# Nanobody variants against a PBS lyase

The target is PBS lyase from Methanofollis: MDESISSLIRALSDPDIEKRHAAEDAIVSMGEGAIMPLIEVLAGDGTESFRWYVARILARIGVTAIKPLIMTMVVNDDPVFRRYAAAALGSMGETAVEPLIAVFSSEDRELRGFAMLALCRIGKPAIESLKRLSACDDDVLKSCASLTLWKMGEEGIGGLVESIEQEETT

The starting nanobody, numbered sequentially along its chain: QLQLVESGGGLVQAGGSMRLSCAASRNVNINSIGWHRQAPGKQRELVAKILLEVPLYADSVKGRFTISRDNTKNTVYLQMNSLKVEDTAVYYCAAFVTSEWRSYWGQGTQVTVSS

Predicted starting complex, target first:
């Protein structure tokens, strides 16, 4: 872990709220250079509340964190880490939708589940893409899209999305 | 339409090596590409794939097979070492193109491992 980023990460736990906010802003300003150190914290043994805070900082960094988060989720099968990573991705909105859909091509069923969780957290911005995916000619992708839309169903069924999907898939 | 063309299959003795190639017909952003195989009377199964630059392998081929990608040639390779008779199958290249919300499959290439 880089020494300067290490100092800023330690400052995220400072008793003084102004020092915590300044450290957070400095980390976000570092952008890409902060991403892997923050992911290491997410995978580490910090408190639950601290790791949720770090996940929100990764979401503030934005699109440059998406690929590193997903690549780490692919190789790190710890469900606790994957949940924090999914939460970070789910807080990034529409920009994370396509990368998360790419995860549906994984044979790792649990990894696909965390991608679905992240897409559910994104919410409405993901629905149009999932609807198009539910009409594609790949059975596994259709199934993942359909299940994700179903899990989102109480926002809109919408619960009819599954019945429309059933009619379109054979 | 993306086309995937496999090459490199054929007959090989057990313990031998073989390299498969899969050429993509155009330069598109492919987030997932790799191989599945289907032996006679069996379901198609994953062999190896590259997902967002991470290579993934079926347990049955770990340590023996290596997947790699050459983006300048739009080609992905499967190096198969220490081949076993049970590796005999038709090997299919498959790709998922996220921007098109679509999977593509090649026609397959036969790999036969003789004892």
């Amino acid at each position: 872990m880089d020494e300067s980023i290490s100092s800023l990460i330690r400052a995220l736990s400072d008793p003084d709220i102004e020092k915590r906010h300044a450290a957070e802003d400095a980390i976000v300003s570092m952008g890409e250079g902060a991403i892997m150190p923050l992911i290491e914290v997410l995978a580490g043994d910090g408190t639950e509340s601290f790791r949720w805070y770090v996940a929100r900082i990764l979401a503030r960094i934005g699109v440059t964190a998406i690929k590193p988060l997903i690549m780490t989720m692919v190789v790190n099968d710890d469900p606790v880490f994957r949940r924090y990573a999914a939460a970070a991705l789910g807080s990034m909105g529409e920009t994370a939708v396509e990368p998360l859909i790419a995860v549906f091509s994984s044979e790792d069923r649990e990894l696909r589940g965390f991608a679905m969780l992240a897409l559910c957290r994104i919410g409405k911005p993901a629905i149009e893409s999932l609807k198009r995916l539910s009409a594609c000619d790949d059975d596994v992708l259709k199934s993942c899209a359909s299940l994700t839309l179903w899990k989102m169903g109480e926002e809109g069924i919408g619960g009819l999305v599954e019945s429309i999907e059933q009619e379109e898939t054979t | 339409q993306l086309q995937l063309v496999e090459s490199g299959g054929g007959l090989v003795q057990a313990g031998g090596s073989m390299r498969l190639s899969c050429a993509a017909s155009r330069n598109v952003n492919i987030n997932s590409i790799g191989w599945h195989r289907q032996a006679p009377g069996k379901q198609r199964e994953l062999v190896a794939k590259i997902l967002l630059e991470v290579p993934l392998y079926a347990d049955s081929v770990k340590g023996r097979f290596t997947i790699s990608r050459d983006n300048t040639k739009n080609t992905v390779y499967l190096q198969m070492n220490s081949l076993k008779v049970e590796d005999t199958a038709v090997y299919y290249c498959a790709a998922f193109v996220t921007s098109e919300w679509r999977s593509y499959w090649g026609q397959g290439t036969q790999v036969t491992v003789s004892s």

All structures and binding effects here are computed predictions, not measurements.

## CDR1 and CDR2

Should the binder bind worse with N to K at position 29 and L to F at position 52, whose starting contacts are uncertain?

No, it is predicted to bind better, and both mutations carry forward. The binder now has a credible pose, with F52 against target I70, P99 and A102, while its K29 makes no lasting contact. The ring probably suits this nonpolar patch, though neither mutation is tested alone.

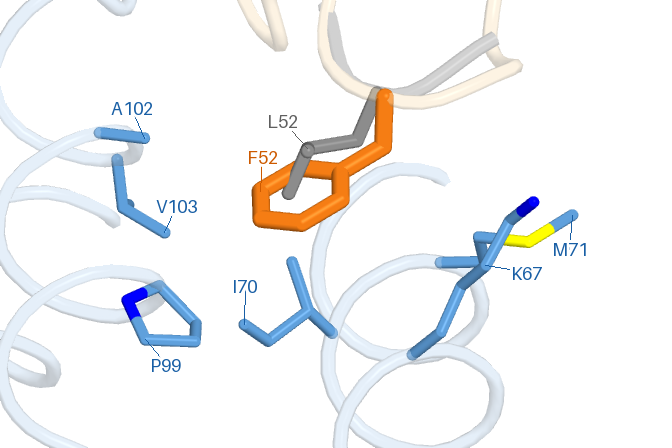
L to F at position 52 near target I70, P99 and A102, with the old side chain gray, the new one orange and target residues blue. Each close-up shows one of several predicted models, with close polar atoms joined by dashes; the text goes by what most predictions agree on, which may be fewer bonds.

## The loops along the target helices

Binder E53 forms a salt bridge with target K67, and binder F96 rests on target I101, L133 and L141. Is E to A at position 53 with F to Y at position 96 favorable?

No, the prediction is unfavorable, and like every losing variant, this one is dropped. Its pose is uncertain, perhaps because a charge pair is lost or a hydroxyl enters nonpolar surroundings.

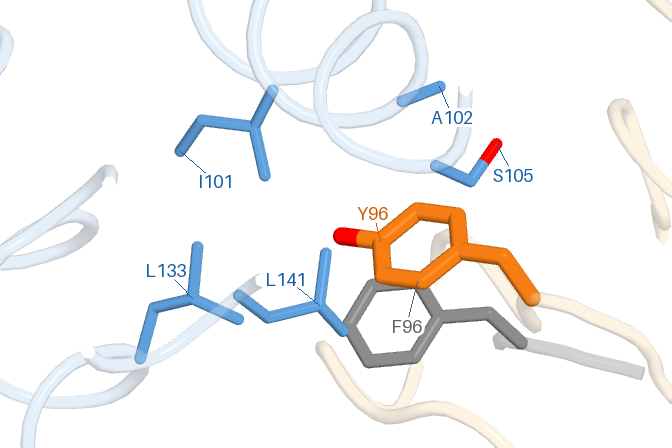
F to Y at position 96 beside target I101, L133 and L141.

Would L to M at position 56, which touches target V74, and F to K at position 96, on the target's I101 patch, make a stronger or weaker candidate?

Far weaker, the prediction suggests, with no reliable pose. Burying a charge among hydrocarbon side chains is probably costly, though methionine may contribute.

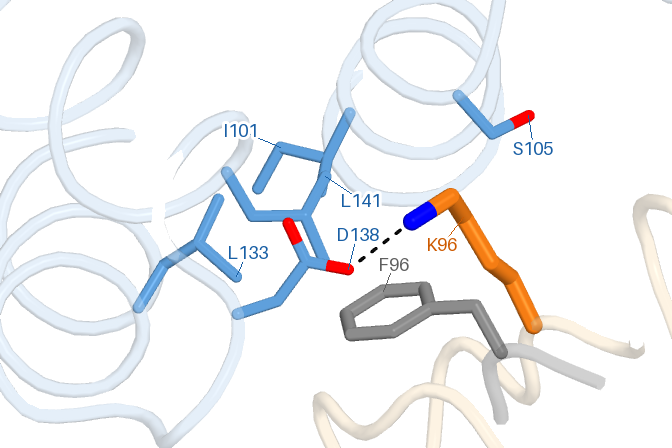
F to K at position 96 near target I101, L133 and L141.

Binder S32 hydrogen-bonds to target S105, and binder V54 nestles against target M71, V74 and V75. How do S to G at position 32 and V to W at position 54 affect affinity?

Predicted affinity falls sharply, and the binder cannot be placed reliably. Glycine lacks the bonding hydroxyl, and tryptophan may be too large for valine's space.

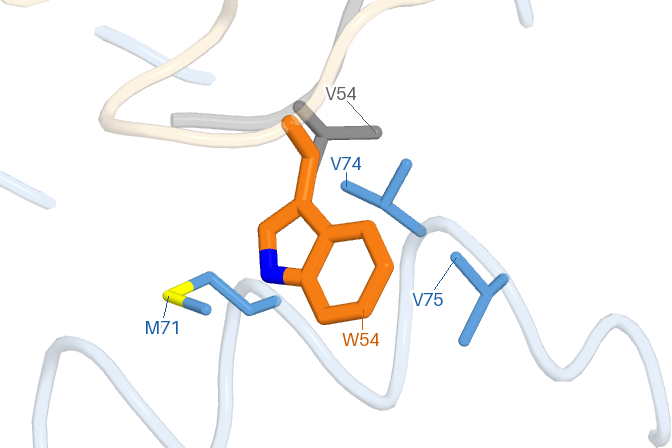
V to W at position 54 beside target M71, V74 and V75.

Should binding worsen with E to Y at position 53, the partner of target K67, and S to R at position 99, which only grazes target E98?

Yes, it is predicted to be far worse than the best design so far. No clear pose emerges, and the missing salt bridge is a plausible cause.

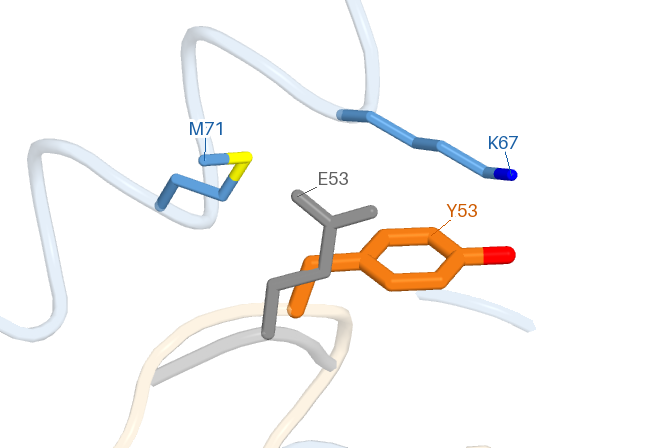
E to Y at position 53 beside target K67 and M71.

Binder F96 covers target I101, L133 and L141, while binder T98 meets target E98 and I101. Is F to I at position 96 with T to F at position 98 helpful?

No, it is computed to be very unfavorable, leaving the pose unresolved. Isoleucine may underfill one site while phenylalanine crowds the other.

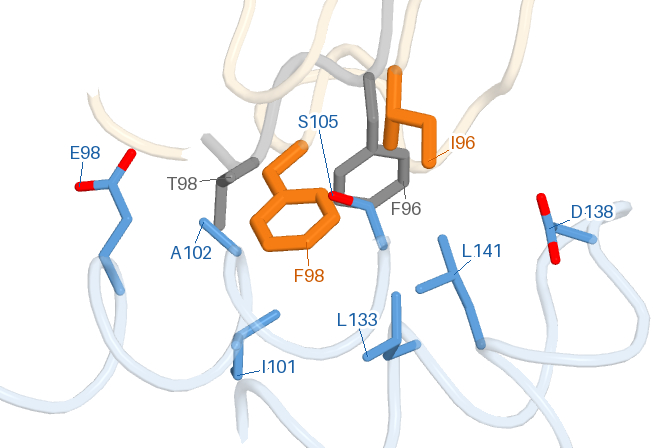
F to I at position 96 and T to F at position 98 near target E98, I101 and L141.

Is the candidate stronger or weaker with S to E at position 32, bonded to target S105, and L to N at position 51, against target V74 and S106?

Much weaker, by prediction, and without a dependable pose. Glutamate may be too long to replace serine, and asparagine gives up leucine's nonpolar surface.

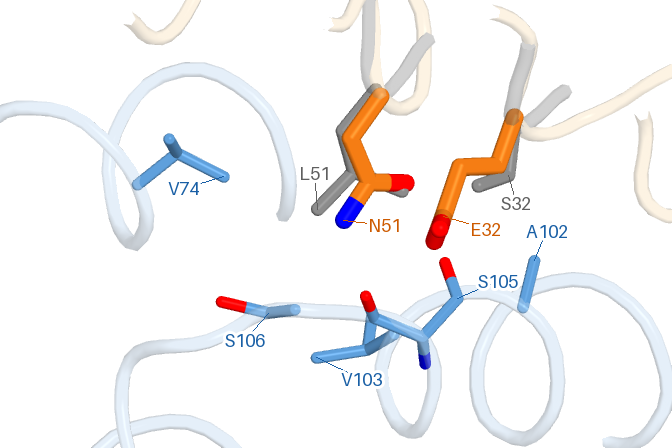
L to N at position 51 and S to E at position 32, laid onto the earlier pose near target V74, S105 and S106.

What happens to affinity with T to Q at position 98, which contacts target E98 and I101, and S to N at position 99, which brushes target E98?

Computed affinity decreases, and the new contacts cannot be assigned. Flexible glutamine may fit less snugly than compact, branched threonine.

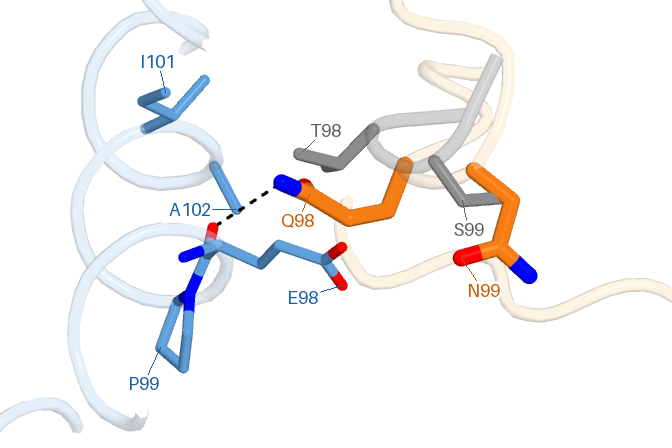
T to Q at position 98 and S to N at position 99 near target E98 and I101.

Should S to N at position 32, the partner of target S105, and F to Y at position 96, against target I101, L133 and L141, weaken binding?

Yes, worse binding is expected, with an unsettled pose. Both rounds with tyrosine at 96 lose less than those with lysine or isoleucine, hinting that the ring matters, although the accompanying mutations differ.

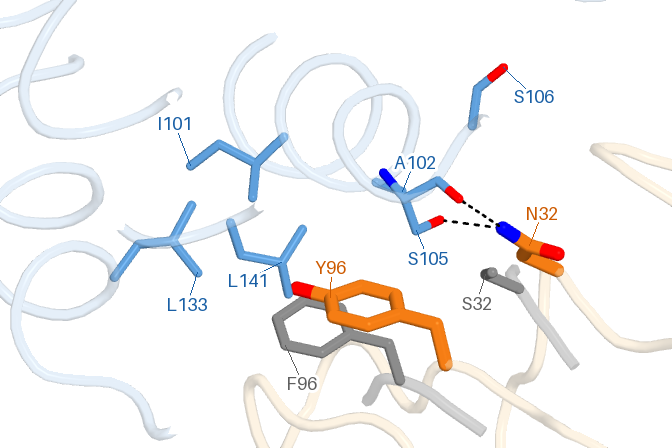
F to Y at position 96 and S to N at position 32 near target I101, S105 and L141.

## CDR3 at target S129 to L133

Binder N31 only skims target A102, and binder W101 lies against target I101, S129, R132 and L133. Is N to F at position 31 with W to Y at position 101 favorable?

Yes, the prediction is highly favorable, and this becomes the best design so far. Binder F31 rests on target E98 and A102. Binder Y101 leaves target I101, keeps the other contacts and hydrogen-bonds to target S129. Nearby, binder F96 trades target L133 for S105, and binder T98 reaches target A102. The new bond, the added packing or both may explain the gain.

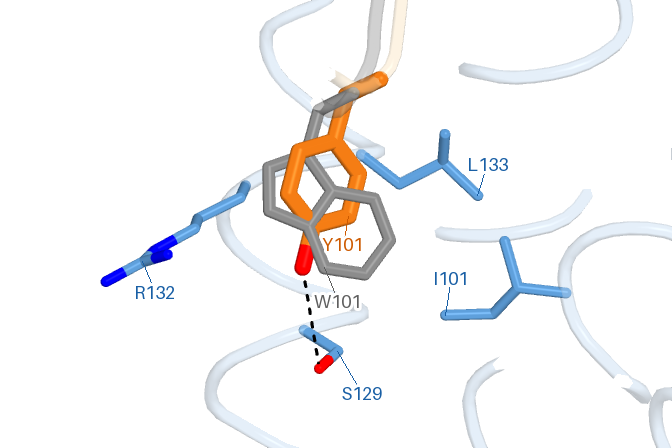
W to Y at position 101 beside target S129, R132 and L133.

Would L to G at position 56, against target V74, and Y to Q at position 101, along target S129, R132 and L133, strengthen or weaken the candidate?

It is predicted to be far weaker. Binder G56 has no stable contact, and binder Q101 keeps only target L133. Binder F96 regains target L133, while binder T98 loses target A102. Reduced packing and the lost hydrogen bond probably account for the drop.

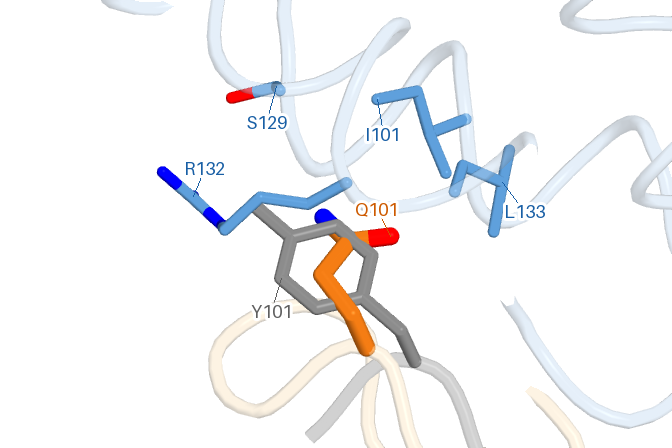
Y to Q at position 101 beside target S129, R132 and L133.

How does affinity respond to L to I at position 51, touching target V74 and S106, and Y to L at position 101, bonded to target S129?

Modelled affinity drops steeply, with no trustworthy pose. Leucine cannot make tyrosine's hydrogen bond, and isoleucine's different branching may also fit poorly.

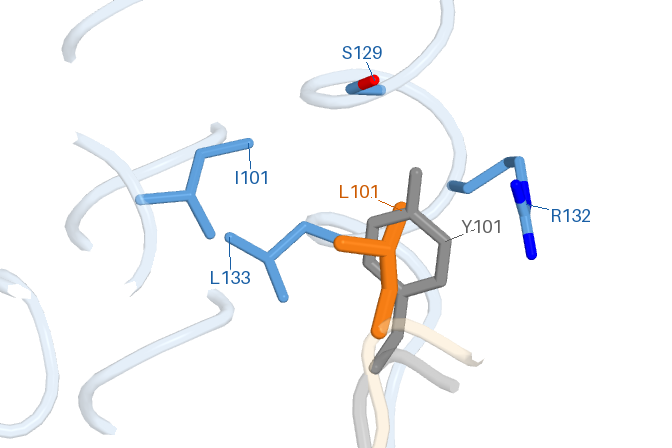
Y to L at position 101 beside target S129, R132 and L133.

## Around target K67 and E98 to S106

Binder E53 now touches target M71 as well as pairing with K67, and binder S99 still grazes target E98. Should E to V at position 53 with S to P at position 99 bind worse?

Yes, far worse in the prediction, and its placement is unclear. Valine cannot form the salt bridge, and proline may distort CDR3.

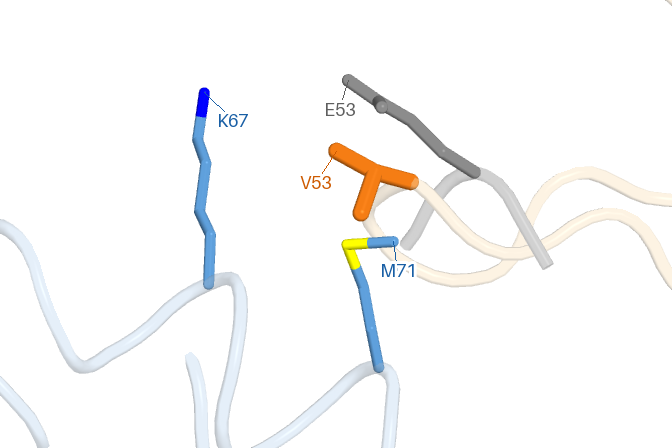
E to V at position 53 beside target K67 and M71.

Is it beneficial to combine S to L at position 32, bonded to target S105, with S to G at position 103, in faint contact with target D138?

No, the computed effect is strongly unfavorable, and no firm pose results. Leucine replaces a small hydrogen-bonding group with bulk, while glycine may loosen CDR3.

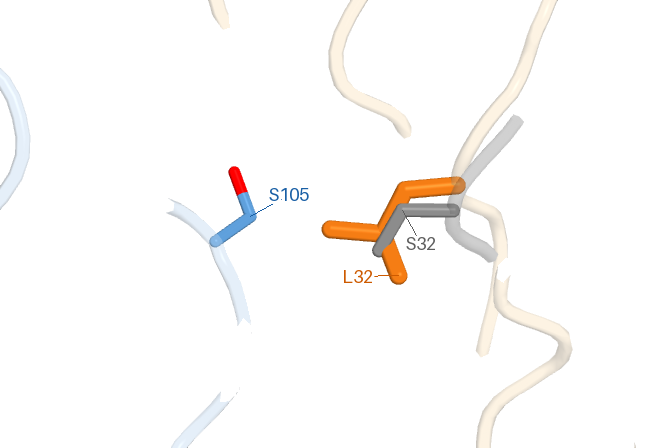
S to L at position 32 beside target S105.

Binder F52 sits on target I70, P99 and A102, and binder T98 on target E98, I101 and A102. Do F to Y at position 52 and T to Y at position 98 give a stronger or weaker candidate?

A much weaker one is expected, with contacts left undetermined. A hydroxyl may be unwelcome at 52, and a ring may crowd 98.

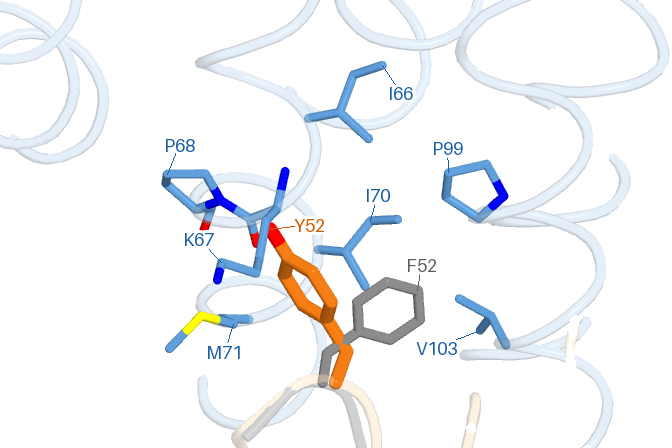
F to Y at position 52, laid onto the earlier pose near target I70, M71 and P99.

What is the effect on affinity of L to T at position 51, against target V74 and S106, with F to Y at position 52, on the target's I70 patch?

Predicted affinity decreases greatly, and the pose is in doubt. Both rounds with tyrosine at 52 fare badly, suggesting a cost for burying its hydroxyl, though threonine may also lose packing.

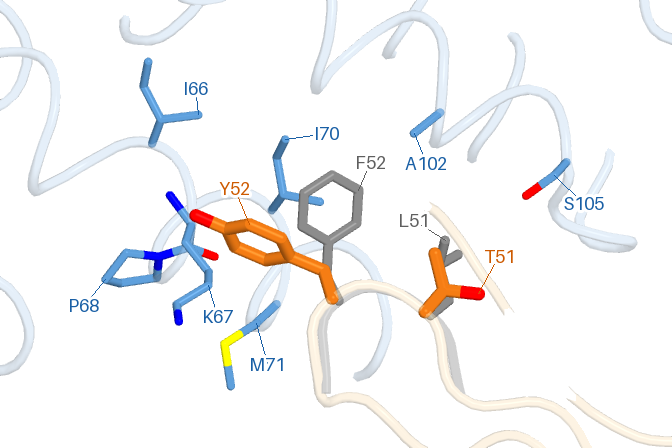
F to Y at position 52 and L to T at position 51, laid onto the earlier pose near target I70, A102 and S105.

Should binding suffer from F to K at position 31, resting on target E98 and A102, and T to V at position 98, against target E98, I101 and A102?

No, it is predicted to improve, and both mutations are kept. Binder K31 retains only target A102, binder V98 keeps threonine's contacts, and binder F96 regains target L133. Valine has threonine's shape with a methyl replacing the hydroxyl, which may suit this largely nonpolar spot. The contacts do not show whether lysine helps.

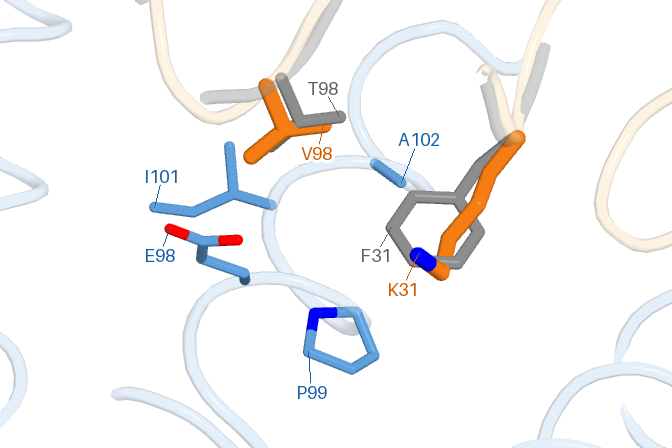
T to V at position 98 and F to K at position 31 near target E98, I101 and A102.

## The whole interface

The best design overall, predicted to bind far better than the start: QLQLVESGGGLVQAGGSMRLSCAASRNVKIKSIGWHRQAPGKQRELVAKILFEVPLYADSVKGRFTISRDNTKNTVYLQMNSLKVEDTAVYYCAAFVVSEYRSYWGQGTQVTVSS

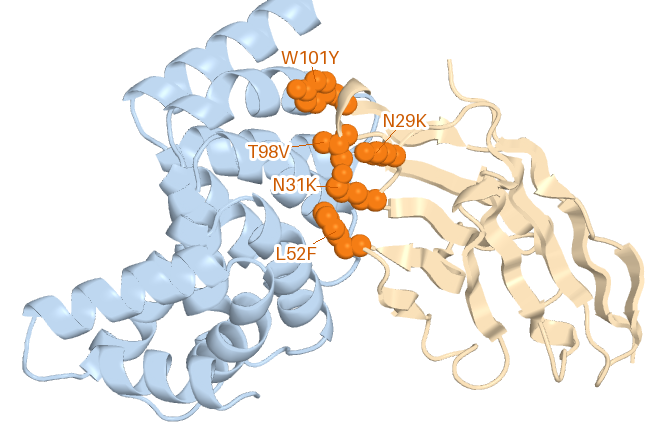
The final complex, with the target pale blue, the binder pale orange and side chains that differ from the start as orange spheres.

What does this target want from a binder?

The modelled interface is only moderately certain, and paired mutations make each preference an inference. The predictions favor phenylalanine at binder positions 52 and 96, covering the nonpolar patches around target I70 and I101, and tyrosine at 101 to bond with target S129. They favor compact valine at 98 and aliphatic side chains at 51, 54 and 56, near target S106 and V74.

Polar anchors complete the fit: binder E53 pairs with target K67, and binder S32 bonds to target S105. Binder K49, on the backbone of target S105, and binder L46, against target E107, remain untested. Position 31 appears to accept phenylalanine or lysine.

The predictions discourage hydroxyls on the rings at 52 and 96, charge at 96, bulk at 54 or 98, replacing the binder's S32, L51, E53 or L56, and losing the ring at 101.